The target is a transcription elongation factor from Thermoprotei.

Target sequence: MGRRKKRKKVVPKVVKRLPKIFLCPNCGRQSLSIAMTPIEGSDYSEAVARCGECGLCIKVVVPKLYQPVDAYGKVIDIFESFEGDIEEAISRNECIGGGANTNEPGESGEVPP

Starting minibinder: DRRDIIRTYIRYVRRLLRYLRDKDARKAREVLDEFEEFIDENDLEEFYDTYEYLKERYRELIS

A model of the two together, with the target as the first chain:
């Protein structure tokens, strides 16, 4: 049984570059992109996860030193805990989680319409 | 079932990230092995990118 036990790691992906595209927890396609944008004057970044196939959008504020995969963990947590209608949020082009992971619902939640 | 597959995938990713953050190398390795077997048994090559990335995080933990 060990005659060709070559591991598949002989063909490793380009692991030098951290992937920014992950499996979407909603539709299951490899199409969820995560963009990290530093928040000026703070130790935080805004991570925006978007699926190009189903339209899922999740926003979360994370520590500035988070890597995309760490933000993905938060995105999964938000998706799994979301009590509303995912399909409705998607159809309205609304991003989930902007308030769910914030320390306060009204931090700067006075978002103009 | 595809939904069951996606939920199982999500569970593996959540568990692994938790153990990596907690620096629990033994548990992280156990989850990595289970995750690879899950991917292999179900022919889920799309999941390998995330698996390989998390495996790299594990290697950094134990180095």
């Amino acid at each position: 049984m060990g005659r060709r036990k070559k591991r598949k790691k002989v063909v490793p992906k380009v692991v030098k570059r951290l992937p920014k595209i992950f499996l979407c927890p909603n539709c299951g396609r490899q199409s969820l992109s995560i963009a990290m944008t530093p928040i000026e004057g703070s130790d935080y970044s805004e991570a925006v996860a978007r699926c190009g196939e189903c339209g899922l959008c999740i926003k979360v504020v994370v520590p500035k030193l988070y890597q995309p995969v760490d933000a993905y963990g938060k995105v999964i947590d938000i998706f799994e805990s979301f009590e509303g209608d995912i399909e409705e949020a998607i159809s309205r082009n609304e991003c989930i989680g902007g308030g769910a992971n914030t320390n306060e619902p009204g931090e700067s939640g006075e978002v103009p319409p | 079932d595809r939904r069951d597959i996606i939920r199982t995938y999500i569970r593996y990713v959540r568990r692994l990230l938790r153990y990596l953050r907690d620096k629990d190398a033994r548990k992280a390795r156990e989850v990595l092995d289970e995750f690879e077997e899950f991917i292999d048994e179900n022919d889920l090559e799309e999941f390998y990118d995330t698996y390989e990335y998390l495996k790299e995080r594990y290697r950094e933990l134990i180095s």

Every structure and binding effect described here comes from prediction, and none from measurement.

What do the binder edits D49V and T50G do in helix 3, where Asp49 grazes target Gln30 and Thr50 grazes target Phe22? Computed binding goes down, and the starting design remains the baseline. No reliable pose emerges. Valine and glycine both favor helices less than many residues do, so helix 3 may be destabilized.

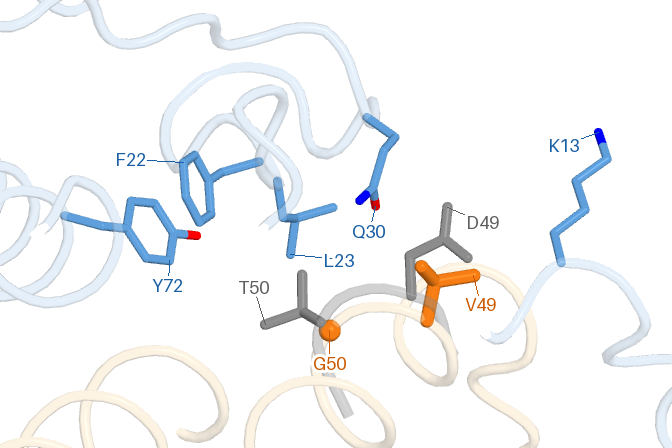
D49V and T50G near target Phe22 and Gln30, with old side chains gray, new ones orange and target residues blue. In every panel, a dashed line is a polar contact in that particular model; the text counts only contacts that most of the models share.

What happens with I10M and R14K in helix 1, where Ile10 touches target Pro25, Ile76 and Glu80, and Arg14 meets target Ile76 and Asp77? The design outperforms in silico and becomes the baseline. In a shifted pose, Met10 trades Glu80 for target Leu23, while Lys14 forms salt bridges with both Asp77 and Glu80. Flexible methionine may suit the hydrophobic patch and lysine the acids beside it, though their effects are not separated.

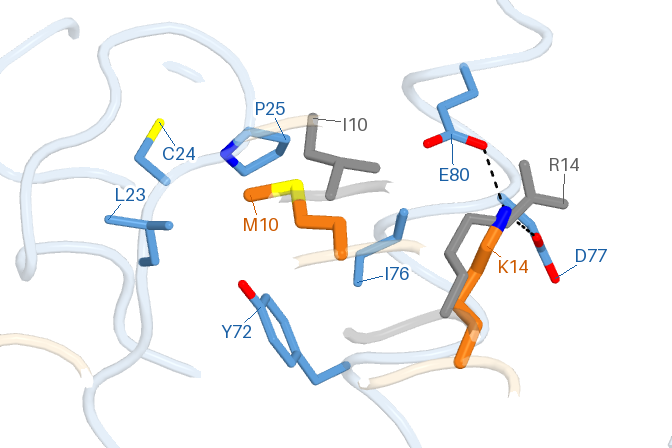
I10M and R14K with target Leu23, Pro25, Ile76, Asp77 and Glu80.

How about M10F and R57N, given that Met10 lies against target Leu23, Pro25 and Ile76 and Arg57, in helix 3, pairs with target Asp70? Computed binding goes down sharply, and both edits are dropped. The pose is uncertain. A rigid ring may fit the patch poorly, and neutral asparagine cannot form a salt bridge.

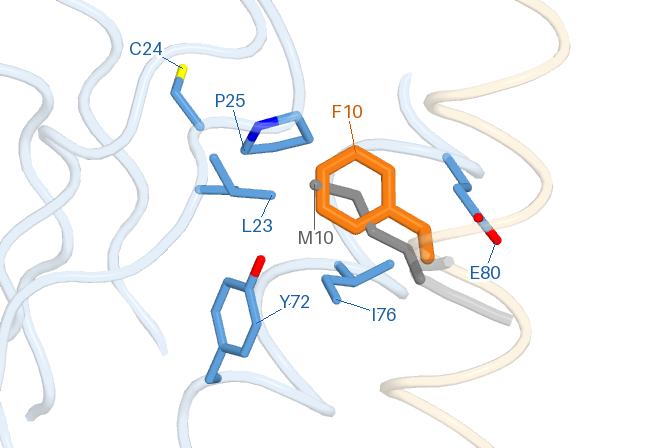
M10F with target Leu23, Pro25 and Ile76.

What follows from R21H and V31A, when Arg21 in helix 1 only brushes target Tyr66 and Val31 in helix 2 has no lasting target contact? Computed binding goes up, and both edits are kept. His21 rests against Tyr66 and hydrogen-bonds to target Asp70, and the pose shifts so that binder Tyr9 bonds to target Tyr72. Ala31 stays off the interface, making the compact, polar histidine the likelier contributor.

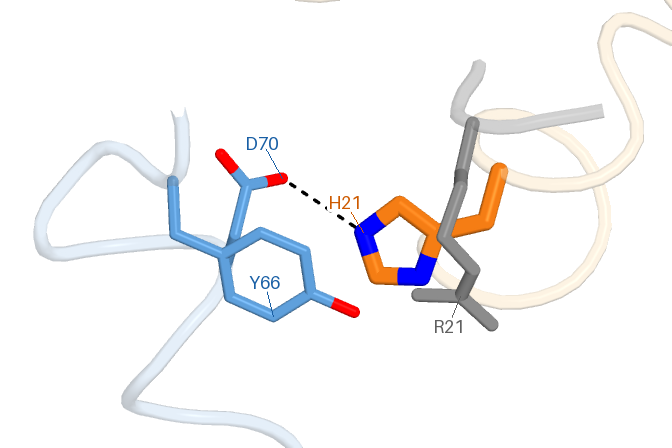
R21H with target Tyr66 and Asp70.

Do E46D and D49L matter in helix 3, where Glu46 skims target Leu23 and Gln30, and Asp49 skims target Ile21 and Gln30? Computed binding holds about level, so the baseline stands. Both new side chains still only graze the target, probably too lightly to count.

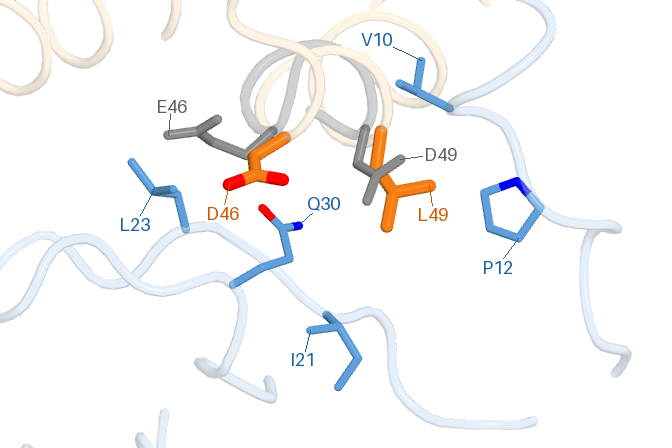
E46D and D49L near target Ile21, Leu23 and Gln30.

What about D43L, E45H, Y48F and R57Y? Binder Asp43 makes no steady contact, Glu45 touches target Lys9, Tyr48 touches target Lys6 and Lys9, and Arg57 meets target Gln67, Val69 and Asp70. This design underperforms badly in silico and is set aside. The pose moves, and His45 and Phe48 lose the lysines. Tyr57 keeps Val69 but offers Asp70 a hydrogen bond in place of a salt bridge, so lost charge pairing may be part of the cost.

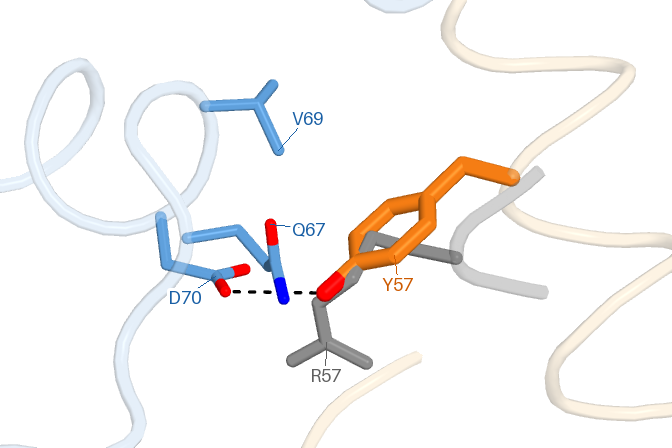
R57Y with target Gln67, Val69 and Asp70.

What if E46D and D49L, at the edge near target Gln30, come with D1S and E60Q? Binder Asp1 has no steady contact, and Glu60 hydrogen-bonds to target Gln67. Computed binding goes up, and all four edits enter the baseline. Leu49 now leans on Gln30, and Gln60 keeps the Gln67 bond. Since E46D and D49L alone were neutral, the added edits seem to matter, perhaps by removing negative charge near an acidic target surface.

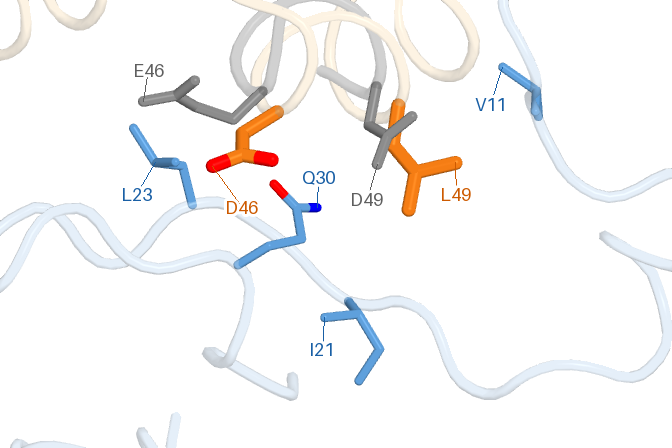
E46D and D49L with target Ile21, Leu23 and Gln30.

How does a design with V13I, D40G, F47L and E52R fare? Binder Val13 touches target Tyr72 and Ile76, Phe47 touches target Leu23, and Asp40 and Glu52 have no regular partner. It underperforms in silico and is not kept. Ile13 and Leu47 retain those contacts, but the pose shifts and binder Tyr9 and Thr50 lose interactions with Tyr72. Extra bulk at position 13 may nudge the helices aside, and glycine may weaken helix 2.

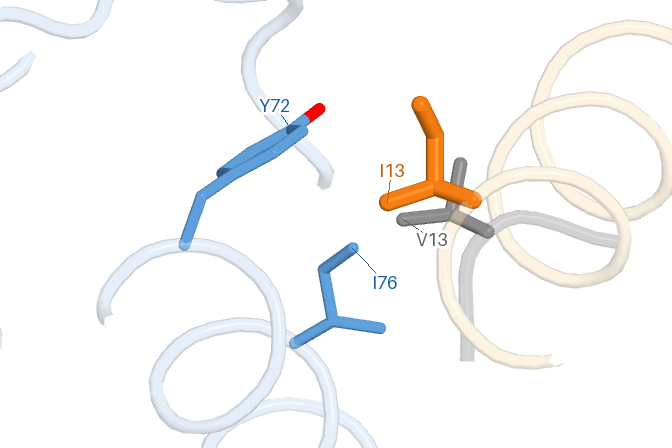
V13I with target Tyr72 and Ile76.

What comes of R2H and V13M, where Arg2 hydrogen-bonds to the backbone of target Gly28 and Val13 sits against target Tyr72 and Ile76? Computed binding goes down steeply, leaving the baseline unchanged. His2 touches Gly28 without the bond, Met13 loses Ile76, and the pose moves. Histidine may be too short for its job and methionine too long.

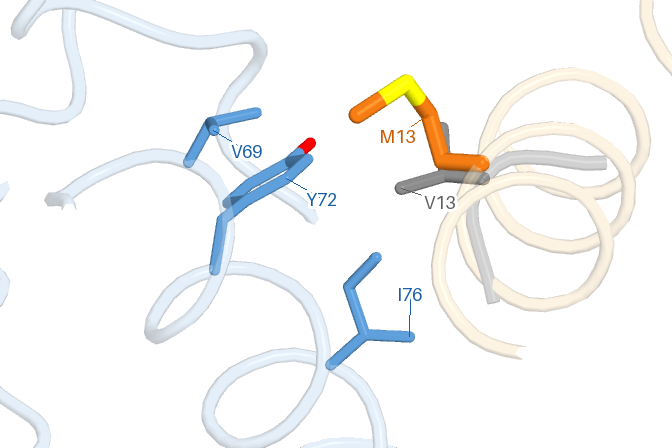
V13M with target Val69, Tyr72 and Ile76.

What is the effect of I6V, Y9H, E52D and Y53M? Binder Ile6 touches target Gly28, Tyr9 touches target Leu23 and bonds to Tyr72, and Glu52 has no steady contact. Binder Tyr53 meets target Lys20, Phe22 and Val69 and bonds to the Ile21 backbone. The design outperforms in silico and is the new baseline. Val6 adds Leu23, His9 stays against Leu23 and Tyr72, and Met53 keeps Phe22 and Val69. Both tyrosine hydrogen bonds vanish, but binder Met10 regains Leu23 and Asp46 bonds to target Gln30. Slimmer side chains may collectively allow a closer fit.

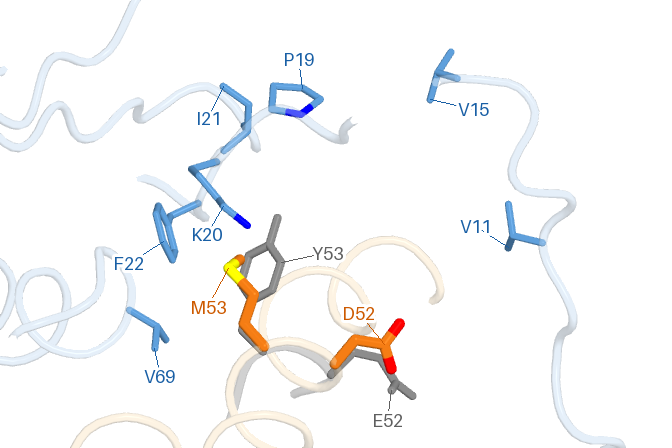
Y53M and E52D near target Lys20, Ile21, Phe22 and Val69.

What do H9V, K14I, H21D and F47Y bring? Binder His9 and Phe47 touch target Leu23, Lys14 pairs with target Asp77 and Glu80, and His21 bonds to target Asp70. Computed binding goes down a long way, and none is kept. There is no dependable pose to inspect, but isoleucine cannot form salt bridges, and Asp21 would probably repel Asp70.

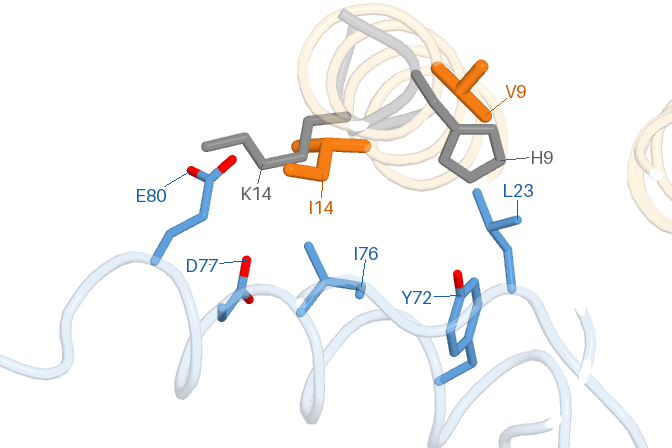
K14I and H9V with target Leu23, Tyr72, Asp77 and Glu80.

And V6S, K14V, M53S and R57V? Binder Val6 touches target Leu23 and Gly28, Met53 touches target Phe22 and Val69, and Lys14 and Arg57 pair with the target's acids. The design underperforms heavily in silico and is discarded. Its placement is uncertain. The edits put polar groups at hydrophobic contacts and hydrophobic groups at charged ones, a likely mismatch on both sides.

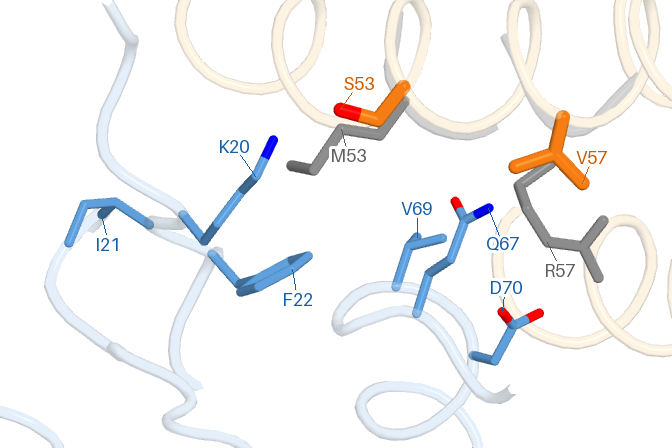
R57V and M53S, overlaid on the earlier design's pose, with target Phe22, Val69 and Asp70.

What changes with D4R, E30R, E37R and D46E, of which only Asp46 has a steady partner, hydrogen-bonding to target Gln30? Computed binding barely moves, and the baseline stays. Glu46 merely brushes Gln30, and the arginines find no partner. The Gln30 bonds thus look dispensable, and positive charge away from the interface seems to add little.

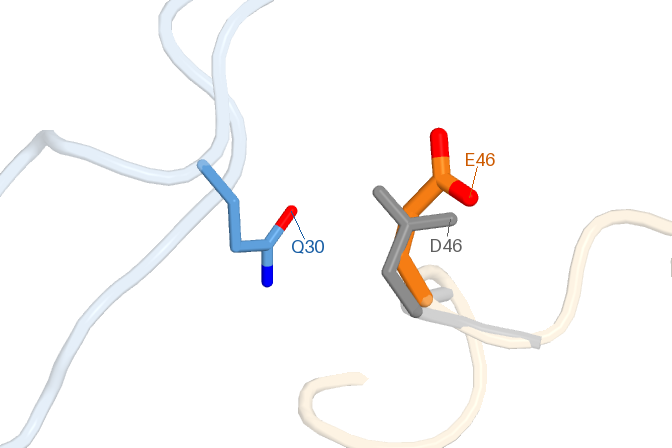
D46E with target Gln30.

What about M10V and Y48E, when Met10 spans target Leu23, Pro25 and Ile76 and Tyr48 no longer has a steady contact? Computed binding goes down markedly, so neither is adopted. Val10 reaches only Ile76 and is probably too short to cover the patch, although Glu48 could also affect the binder's fold.

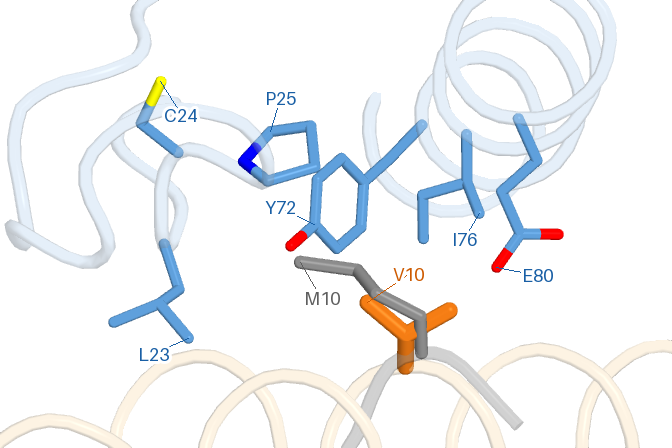
M10V with target Leu23, Pro25 and Ile76.

How does helix 1 take R2F, V6I, K14H and L17Y? Binder Arg2 and Val6 meet target Gly28, Lys14 pairs with target Asp77 and Glu80, and Leu17 touches target Val69 and Asp70. The design falls far below the baseline in silico and is dropped. No trustworthy pose results. Phenylalanine lacks arginine's hydrogen-bonding group, histidine is mostly uncharged, and tyrosine may crowd position 17.

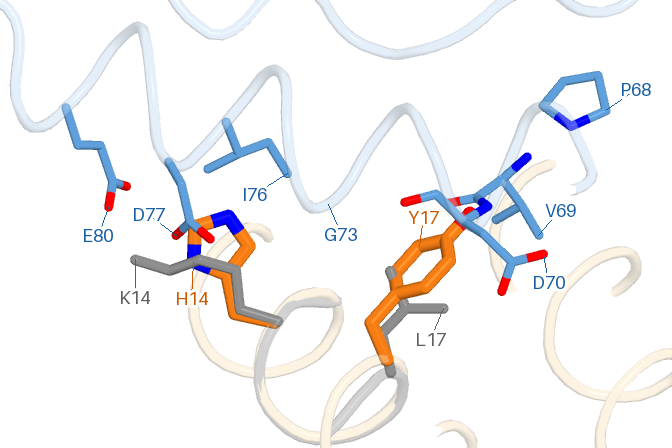
L17Y and K14H, overlaid on the earlier design's pose, with target Val69, Asp70, Asp77 and Glu80.

Where do L17W, E37W, D46Q and M53V lead? Binder Leu17 and Met53 both touch target Val69, Asp46 bonds to target Gln30, and Glu37 has no steady contact. Computed binding goes down sharply, and the baseline holds. Trp17 leaves Val69 for target Tyr66 and bonds to target Asp70, Val53 swaps target Phe22 for Pro19, and Gln46 loses its bonds. In the shifted pose binder His21 loses its Asp70 bond, suggesting that the large ring displaces useful neighbors.

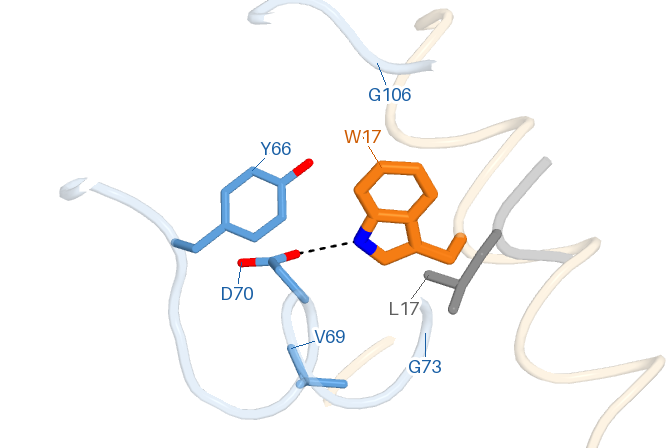
L17W with target Tyr66, Val69 and Asp70.

What happens with D40H and R57K, where Asp40 lies off the interface and Arg57 meets target Gln67, Val69 and Asp70? Computed binding is essentially unchanged, and the edits are not carried forward. Lys57 keeps Val69 and the Asp70 salt bridge, while binder Asp46 and Gln60 lose hydrogen bonds. The positive charge appears to matter more than which residue supplies it.

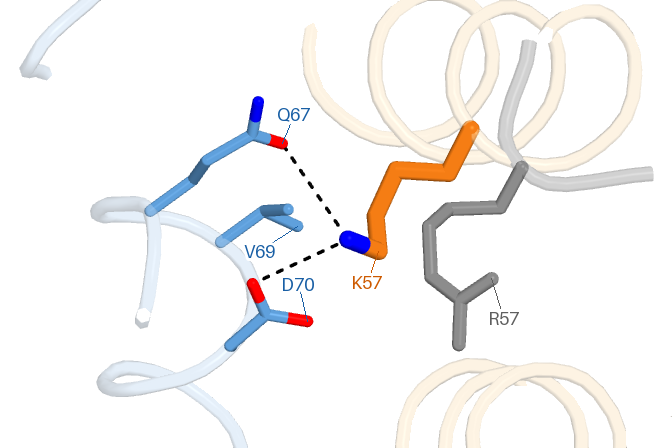
R57K with target Gln67, Val69 and Asp70.

What results from V13I, E37L, E45S and D46S? Binder Val13 touches target Tyr72 and Ile76, Asp46 bonds to target Gln30, and neither glutamate has a steady contact. The design underperforms by a wide margin in silico and is not kept. Ile13 holds the same partners, Ser46 only skims Gln30, and binder Arg57 loses target Val69. Crowding at position 13 is possible, but the contacts do not explain so large a drop.

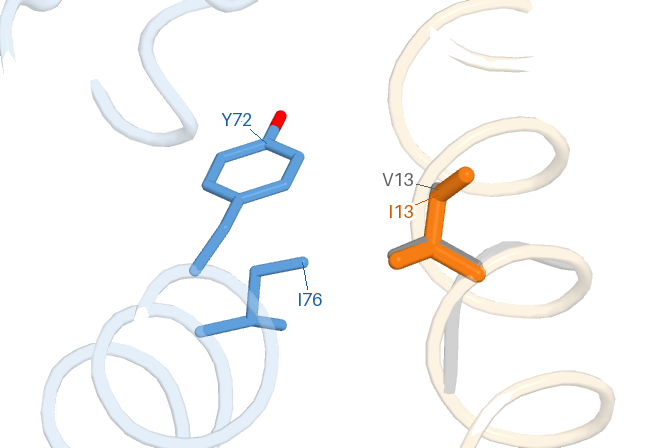
V13I with target Tyr72 and Ile76.

What do H9F, M10F, K14R and E41Q do? Binder His9 touches target Leu23 and Tyr72, Met10 covers target Leu23, Pro25 and Ile76, Lys14 pairs with target Asp77 and Glu80, and Glu41 is off the interface. Computed binding goes down steeply, and the baseline remains. The new residues keep these partners, while binder Asp46 loses target Gln30. That loss was tolerated earlier, so the contacts leave the result unexplained, though the bulkier side chains may fit less well.

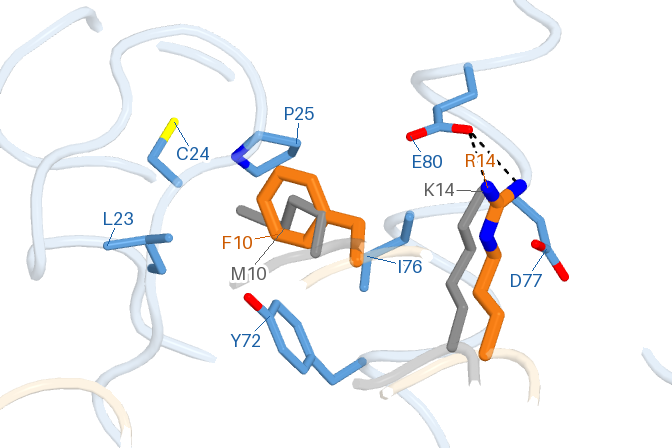
M10F and K14R with target Leu23, Pro25, Ile76, Asp77 and Glu80.

Which design is best overall? It is the baseline established by I6V, Y9H, E52D and Y53M, which also carries I10M, R14K, R21H, V31A, D1S, E46D, D49L and E60Q. It far outperforms the start in silico, with a confidently predicted interface.

Final sequence: SRRDIVRTHMRYVKRLLRYLHDKDARKAREALDEFEEFIDENDLEDFYLTYDMLKERYRQLIS

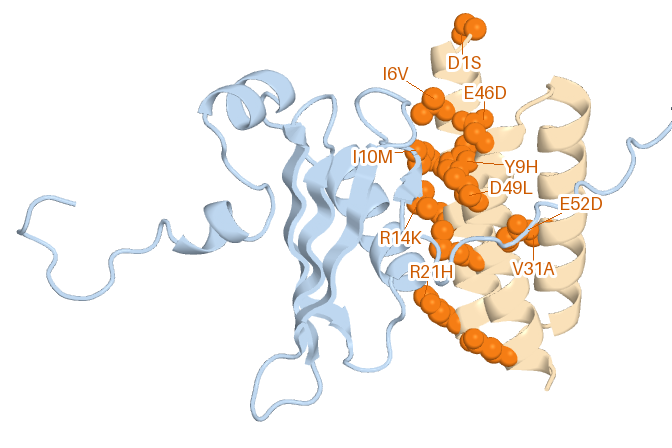
The final complex, with the target pale blue, the binder pale orange and side chains that differ from the start as orange spheres.

What does this target want from a binder? The predictions favor modestly sized, mostly hydrophobic side chains on helices 1 and 3. Binder Val6, His9, Met10 and Phe47 gather around target Leu23, with Met10 also reaching Pro25 and Ile76. Binder Val13 fits against target Tyr72 and Ile76, while Leu17, Met53 and Leu54 surround target Val69.

Around this core, the predictions favor Lys14 facing target Asp77 and Glu80, arginine or lysine at position 57 and His21 facing target Asp70, and Arg2 bonding to the target's Gly28 backbone. They disfavor designs that remove the charge at 14 or 57, enlarge 13 or 17, or put valine or phenylalanine at 10. Because every design combines edits, these preferences are inferred from patterns and are not isolated effects.